# Designing an antibody against a CdiI immunity domain

The target is a CdiI immunity protein domain-containing protein from Micromonosporaceae. Its binding site combines a helical surface with neighbouring loops.

Target sequence: MDLSRLPESMRRNIEERFARPPMETVSRFLGAHFNDAESFEEARSDLERLAQTNIRVHQEALRALEIVIADPPAEPNAIARLVAWDANWGLDDESDAAALGFLREVARMLSAVIEQAPPGAQRWRWE

Starting antibody Fv: VH: QITLKESGPTLVKPTQTLTLTCTFSGFSLSTKGIRVSWIRQPPGKALEWLASIGGSANKVYNPSLKSRLTVTKDTSKNQVVLTMTNMDPVDTATYYCARNEGDLLDYWGQGTLVTVSS VL: DIQMTQSPSSLSTSVGDRVTITCRASQDINKYVAWYQQKPGKAPKLLIYDASSLQSGVASRFSGSGSGTDFTFTISSLQPEDVATYFCQQNLLYRQTFGQGTKLEIK

Predicted starting complex, target first:
Amino acid sequence: MDLSRLPESMRRNIEERFARPPMETVSRFLGAHFNDAESFEEARSDLERLAQTNIRVHQEALRALEIVIADPPAEPNAIARLVAWDANWGLDDESDAAALGFLREVARMLSAVIEQAPPGAQRWRWE
Amino acid sequence: QITLKESGPTLVKPTQTLTLTCTFSGFSLSTKGIRVSWIRQPPGKALEWLASIGGSANKVYNPSLKSRLTVTKDTSKNQVVLTMTNMDPVDTATYYCARNEGDLLDYWGQGTLVTVSS
Amino acid sequence: DIQMTQSPSSLSTSVGDRVTITCRASQDINKYVAWYQQKPGKAPKLLIYDASSLQSGVASRFSGSGSGTDFTFTISSLQPEDVATYFCQQNLLYRQTFGQGTKLEIK
Repeated sequence: MDLSRLPESMRRNIEERFARPPMETVSRFLGAHFNDAESFEEARSDLERLAQTNIRVHQEALRALEIVIADPPAEPNAIARLVAWDANWGLDDESDAAALGFLREVARMLSAVIEQAPPGAQRWRWE
Repeated sequence: QITLKESGPTLVKPTQTLTLTCTFSGFSLSTKGIRVSWIRQPPGKALEWLASIGGSANKVYNPSLKSRLTVTKDTSKNQVVLTMTNMDPVDTATYYCARNEGDLLDYWGQGTLVTVSS
Repeated sequence: DIQMTQSPSSLSTSVGDRVTITCRASQDINKYVAWYQQKPGKAPKLLIYDASSLQSGVASRFSGSGSGTDFTFTISSLQPEDVATYFCQQNLLYRQTFGQGTKLEIK
């Protein structure tokens, strides 16, 4: 779900439930699942395996990614440095634009993993 | 105490493959933000970053040399291995391994001089 | 690829003198520059990071300044043990690059 399409009060409530800054949530997620991965496909496979029983991490990461992508930090290279150093991920293009492209790809993958998860997998209910 | 030490051949013939091992202690590659980097320095010239590897086997290479480089790890031995193919006399250099803590190269090995000559 | 242009390439000066070395980055690298000291036959030693932060255990006569593209490394009063090559490094992104170095000698 695109957070920018939610009523302002609902969006604020979701953000208040997650006191951690979205950039920190993204950083922790990338460090946990991409820093250790040999490939994007390995990261996806591991996240698919986790999603068999619990998608709360996936949901939290996707929400944080959507916020960061929609309103990236003003500091130049903040996203490029996040991908380079937190994800330890080499892109041919080291620009913020390419790094945001990588984050969009991660968000698309997470969205697909969440959609494919079993109905019984533990999840957040945003209300 | 954090230490790193490079080991491998000191003389390599042109076209041969160089294999260098970095053995380290006092830290773990499993710690987030920790990597080992390979850097070389030709005699009298600037340092050149070659490759980095972190807790996973996820690797980052200098794009100008990527086709010639492979970096791997053996976490049970606290080792990182650099392989560089098709060596040429211009590759004569001191090869270092060093620890990245985030974006900083804070601890370095003593280096090993590799001479590429007939 | 971010190029680091360092000057001067060599410098000969006297004990007690103020030494200034500069680096220019080919693009804006914010504060993400480090300065190293390398003595002959030895590995580099990190002195300054984030342009101006002094690494633990490094003498206070060493300092750094600058942001964006222009950076300066200073030794306030040169000591005999400071004879070495000094170089800058940008670490904005994973493709780390280094200046050519400044060989510092005492007259």

Target Arg81, Ala84 and Trp85 lie on a helix, flanked by loop residues Asn35 to Ser39 and Asn88 to Glu94. Antibody residues are marked HC (heavy chain) or LC (light chain) and numbered sequentially along each chain; unmarked residues are the target's. Every structure, gain, loss and unchanged result here is computed rather than measured.

## The Asn88 loop and the Arg81 helix

Problem: What do HC K32E and R35E in CDR1 do together with HC G55A in CDR2?

Solution: They are predicted to be severely damaging. Originally, HC Lys32 touches Gly31, HC Arg35 lies against Trp85 and Asn88, and HC Gly55 grazes Asn35 and Asp36. The variant cannot be placed reliably; added negative charge may suit this acidic site poorly.

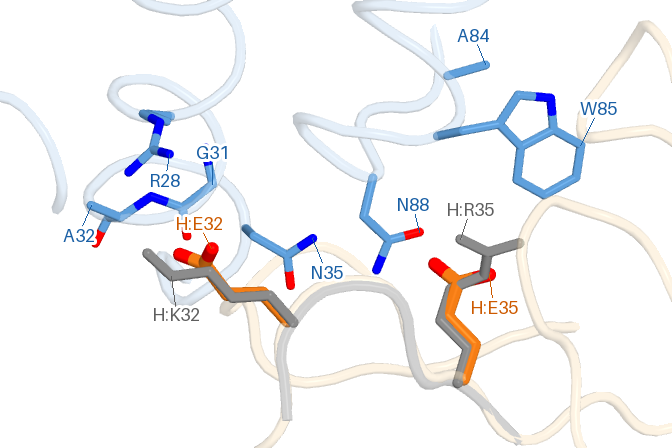
HC K32E and R35E overlaid on the earlier pose near Gly31, Trp85 and Asn88, with old side chains gray, new ones orange and target residues blue. The close-ups each come from a single predicted structure, whose polar contacts are dashed; the description keeps to bonds found in a majority of the models.

Problem: How does LC L93I in CDR3 fare?

Solution: It is predicted to be tolerated, without benefit, so the starting design remains the current lead. Isoleucine keeps leucine's contact with Glu94 but leaves Ala80 and Arg81, suggesting that this packing is dispensable.

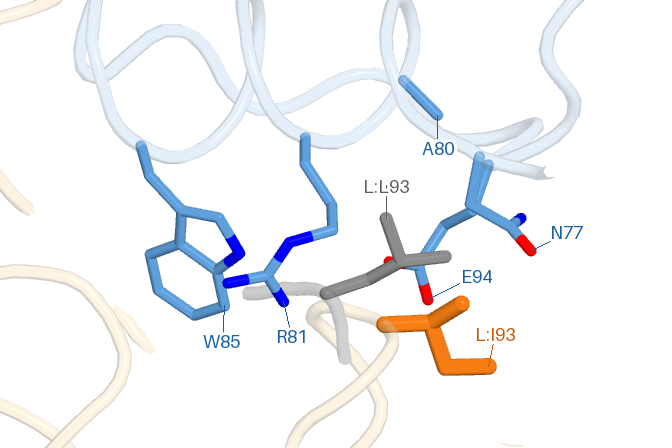
LC L93I beside Ala80, Arg81 and Glu94.

Problem: What about HC N58M in CDR2 with LC Y32E in CDR1?

Solution: The pair is a predicted loss. It replaces HC Asn58, against Trp89, and LC Tyr32, against Arg81. Without a dependable pose, the cause stays unclear.

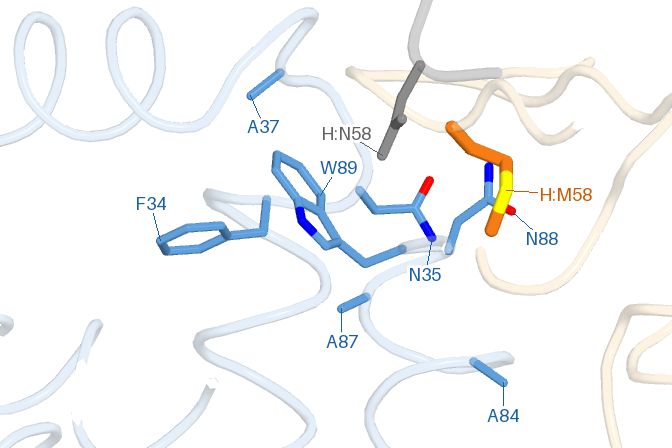
HC N58M overlaid on the earlier pose near Asn88 and Trp89.

## Around Trp85 and Glu94

Problem: What happens when HC R35H accompanies LC Y94I in CDR3?

Solution: Predicted binding hardly changes, and neither is kept. Histidine preserves arginine's packing and adds a hydrogen bond to Asn88. Isoleucine stays against Ala84 and Trp85, exchanging tyrosine's other contacts for a backbone hydrogen bond to Glu94.

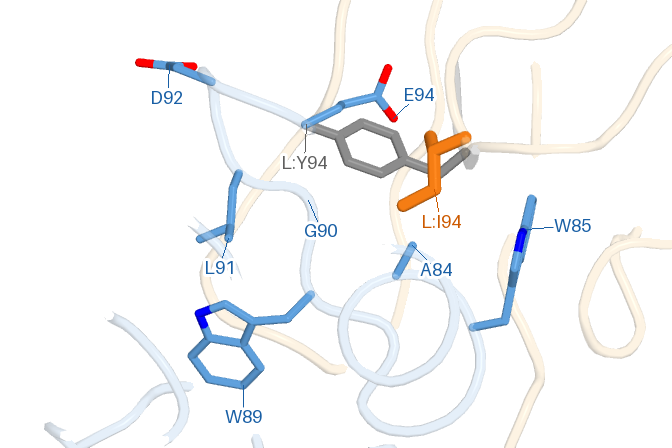
LC Y94I beside Ala84, Trp85 and Glu94.

Problem: Does adding positive charge through LC L93K matter?

Solution: The substitution is predicted to be neutral and is left behind. Lysine trades packing against Ala80 and Arg81 for hydrogen bonds to Asn77 and the Glu94 backbone, while its LC neighbours lose hydrogen bonds.

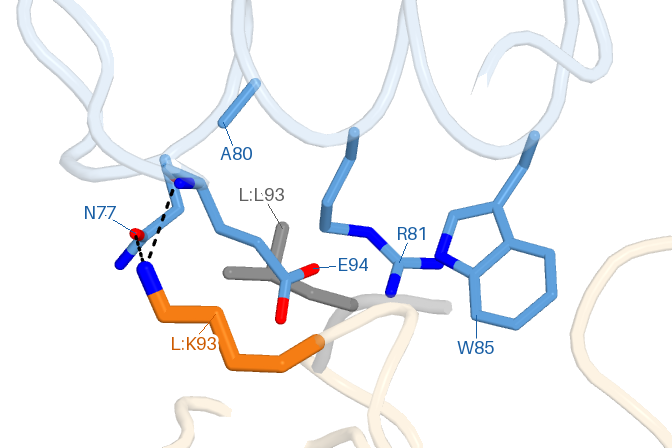
LC L93K near Asn77 and Glu94.

Problem: What does lengthening a CDR3 acid with HC D103E do?

Solution: It is predicted to be tolerated, leaving the current lead unchanged. Either acid forms a salt bridge with Arg81 and rests against Trp85, so the extra length appears unimportant.

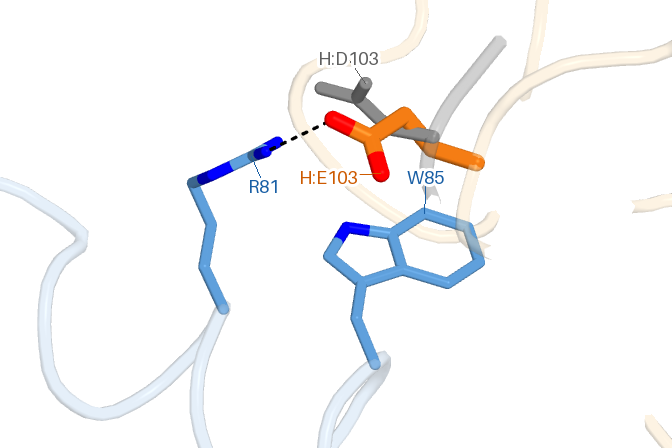
HC D103E beside Arg81 and Trp85.

Problem: How do HC S56L and N58A in CDR2 combine with LC N91W in CDR3?

Solution: They bring a large predicted loss. Beforehand, HC Ser56 hydrogen-bonds to the Ala37 backbone, HC Asn58 touches Trp89, and the LC Asn91 backbone bonds to Arg81. Bulkier residues may crowd the interface, but no reliable pose confirms this.

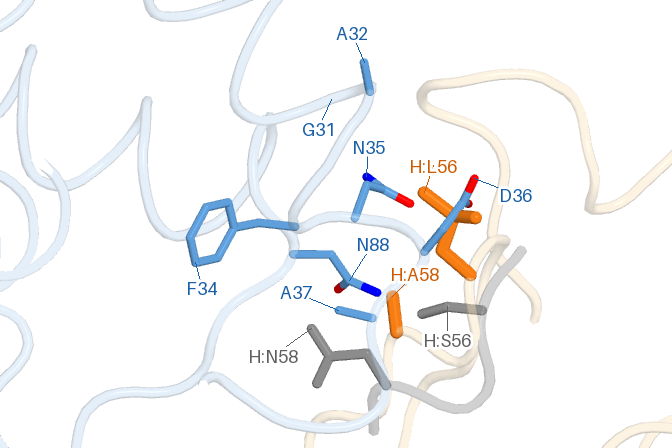
HC S56L and N58A overlaid on the earlier pose near Ala37 and Asn88.

Problem: What does LC Y94L do alone?

Solution: It is predicted to strengthen binding greatly, and this variant becomes the current lead. Leucine retains nonpolar packing against Ala84 and Trp85, gives up tyrosine's contacts with Gly90 and Leu91, and meets Glu94 through a backbone hydrogen bond. Isoleucine makes the same contacts, so these alone cannot explain the gain; leucine's shape may fit better.

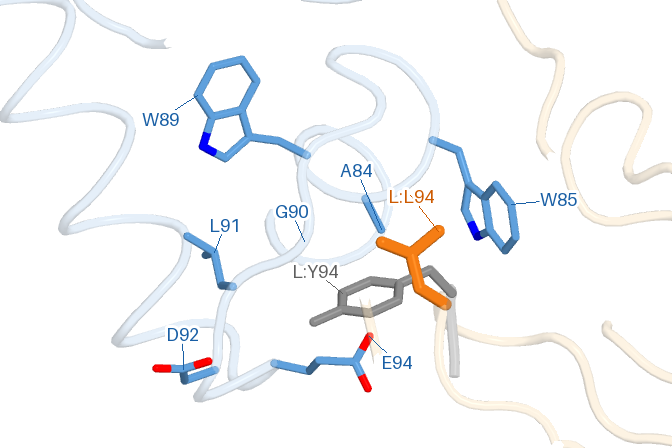
LC Y94L beside Ala84, Trp85 and Glu94.

## The HC loops and their surroundings

Problem: What follows from HC S56A and N58S with LC Y32K?

Solution: The combination is predicted to be advantageous and carries forward. HC position 56 exchanges its hydrogen bond to the Asn88 backbone for backbone pairing with Asn35 and contact with Trp89. HC Ser58 takes over the Asn88 bond while staying against Trp89. LC Lys32, like tyrosine, touches Arg81, although their like charges could repel. No substitution can be credited individually.

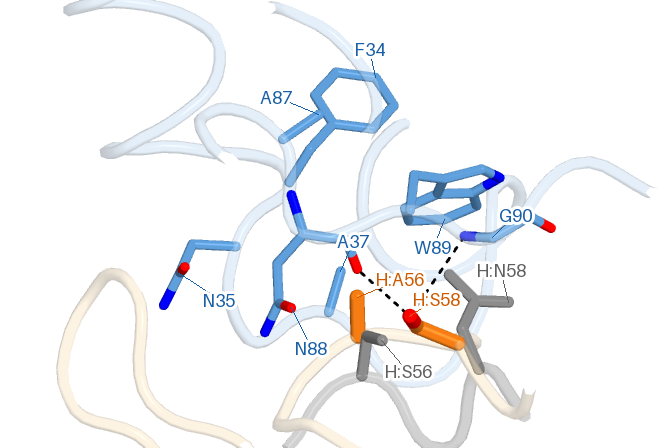
HC S56A and N58S near Asn35, Asn88 and Trp89.

Problem: What is the effect of HC K32T with HC D103P?

Solution: Together they are predicted to weaken binding. Threonine still touches Asn35 but loses Gly31. Proline remains against Trp85 but cannot form the Arg81 salt bridge, a plausible source of the loss.

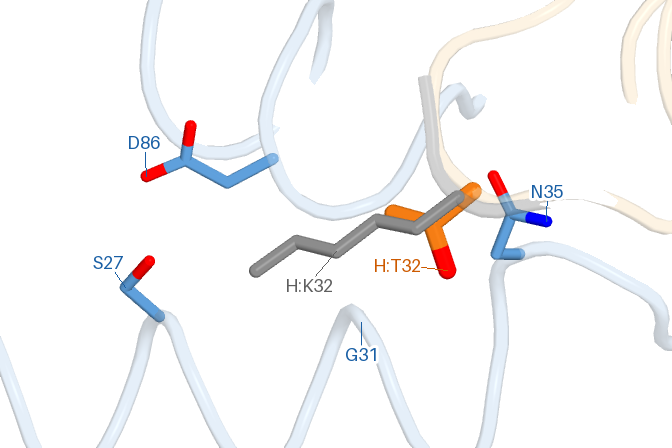
HC K32T near Gly31 and Asn35.

Problem: How do HC A57S in CDR2 and HC D106E in CDR3 fare?

Solution: They give a predicted gain, and both join the current lead. Where alanine lies against Glu38 and Trp89, serine hydrogen-bonds to the Glu38 backbone and touches Ser39. HC Ala56 now bonds to Glu38 too. This polar network may explain the gain, though HC position 106, without lasting target contact before or after, could contribute indirectly.

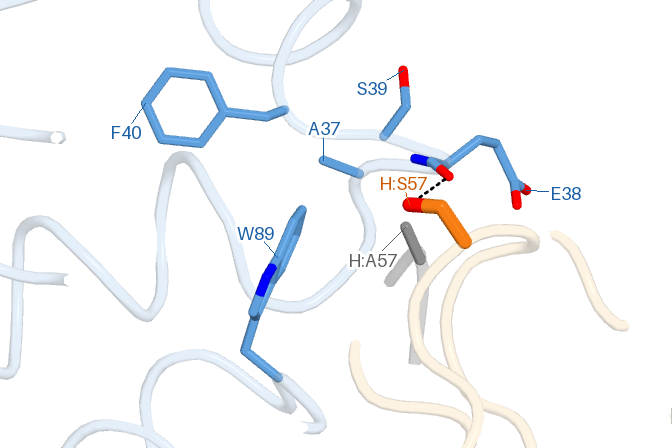
HC A57S beside Glu38, Ser39 and Trp89.

Problem: What comes of HC K32I and R35N plus HC V60W in CDR2?

Solution: Binding is predicted to weaken sharply. In the current lead, HC Lys32 touches Asp36, HC Arg35 hydrogen-bonds to Asn88, and HC Val60 meets Gly90. The variant's placement is too uncertain to show what replaces these contacts.

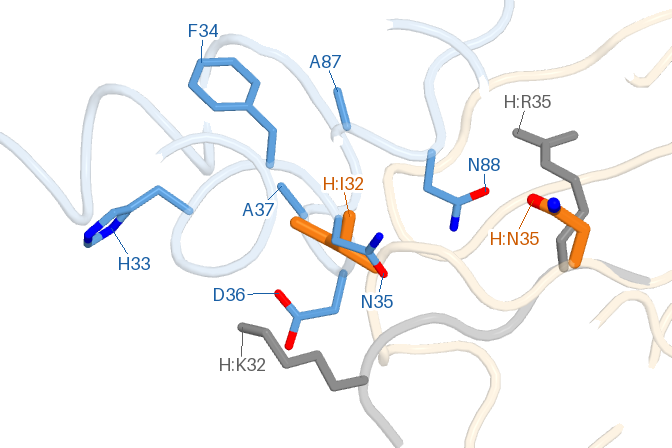
HC K32I and R35N overlaid on the earlier pose near Asp36 and Asn88.

## Across Glu38, Arg81 and Asn88

Problem: What do HC S57H and the CDR3 substitutions LC L92D and L94V do together?

Solution: The predicted loss is large. Histidine adds packing but drops serine's backbone pairing with Glu38. Aspartate gains an Arg81 salt bridge and an Asn77 hydrogen bond, while valine keeps the contacts of LC Leu94. These contacts do not readily explain the result, though the smaller valine may fill its space less well.

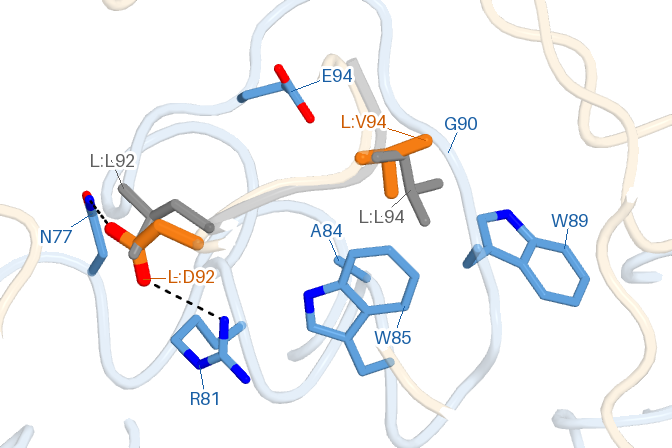
LC L92D and L94V near Asn77, Arg81 and Trp85.

Problem: What does an aromatic ring, introduced by HC R35Y, change?

Solution: It is predicted to be highly damaging. Tyrosine keeps hydrogen bonds to Asn88 and adds others to the Ala84 and Trp89 backbones, but HC Ala56 and HC Ser57 lose backbone pairing with Glu38. The ring may gain local contacts by displacing the neighbouring loop.

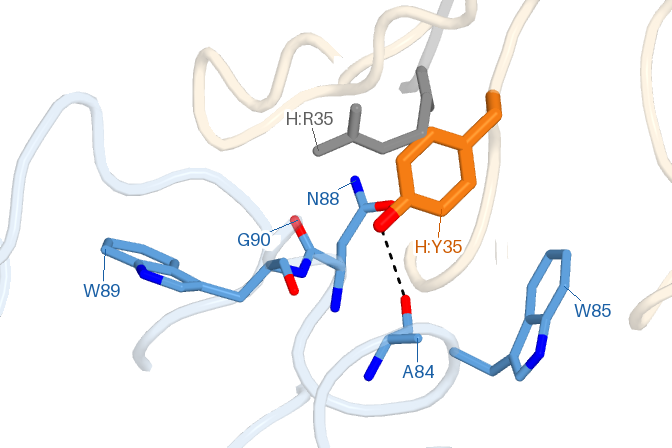
HC R35Y beside Ala84, Asn88 and Trp89.

Problem: How does HC I34M in CDR1 combine with HC S57G and D103P?

Solution: This variant is a predicted loss. Methionine preserves the backbone hydrogen bond to Asn88, but glycine only brushes Ala37 and Glu38, and proline removes the Arg81 salt bridge. Losing either polar anchor could be responsible.

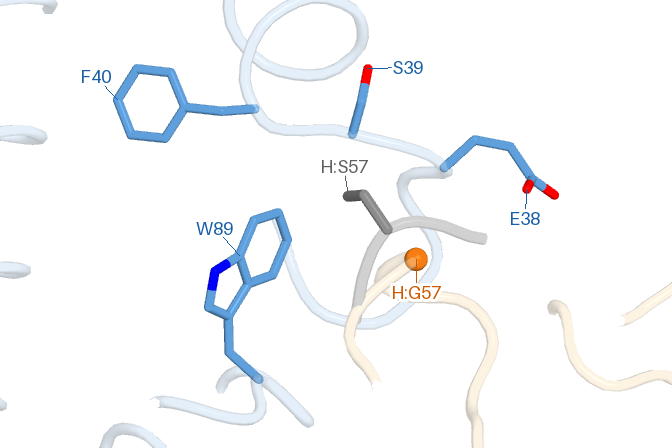
HC S57G near Glu38 and Ser39.

## The whole interface

The best design carries HC S56A, A57S, N58S and D106E with LC Y32K and Y94L, a large predicted gain over the start.

Final sequence: VH: QITLKESGPTLVKPTQTLTLTCTFSGFSLSTKGIRVSWIRQPPGKALEWLASIGGASSKVYNPSLKSRLTVTKDTSKNQVVLTMTNMDPVDTATYYCARNEGDLLEYWGQGTLVTVSS VL: DIQMTQSPSSLSTSVGDRVTITCRASQDINKKVAWYQQKPGKAPKLLIYDASSLQSGVASRFSGSGSGTDFTFTISSLQPEDVATYFCQQNLLLRQTFGQGTKLEIK

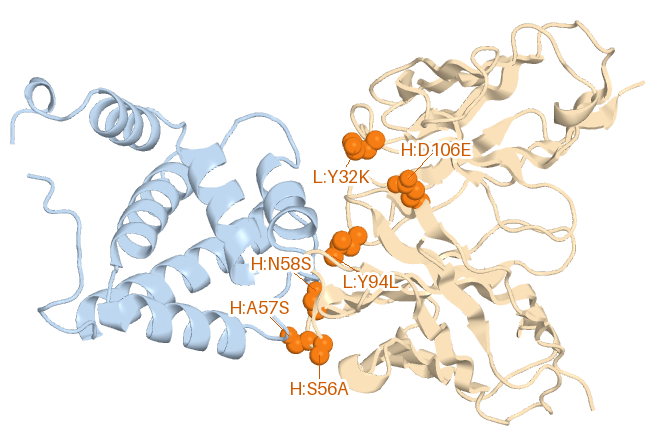
The final complex, with the target pale blue, the antibody pale orange and substituted side chains as orange spheres.

The predictions most clearly favor leucine at LC 94, against Ala84 and Trp85. They also favor an acid at HC 103 facing Arg81, which the backbones of LC 91 and 92 hold as well. LC Arg95 pairs with Glu94, though its importance is untested, while LC 93 accepts nonpolar or positive side chains.

Along the target's loops, the favored arrangement has small residues at HC 56 to 58 (alanine, serine, serine), hydrogen-bonding to Glu38, Asn88 and Gly90, with HC Arg35 also engaging Asn88. The predictions argue against tyrosine at HC 35 and, less certainly because other substitutions accompany them, against proline at HC 103, acids in HC CDR1, glycine at HC 57 and bulky residues in HC CDR2.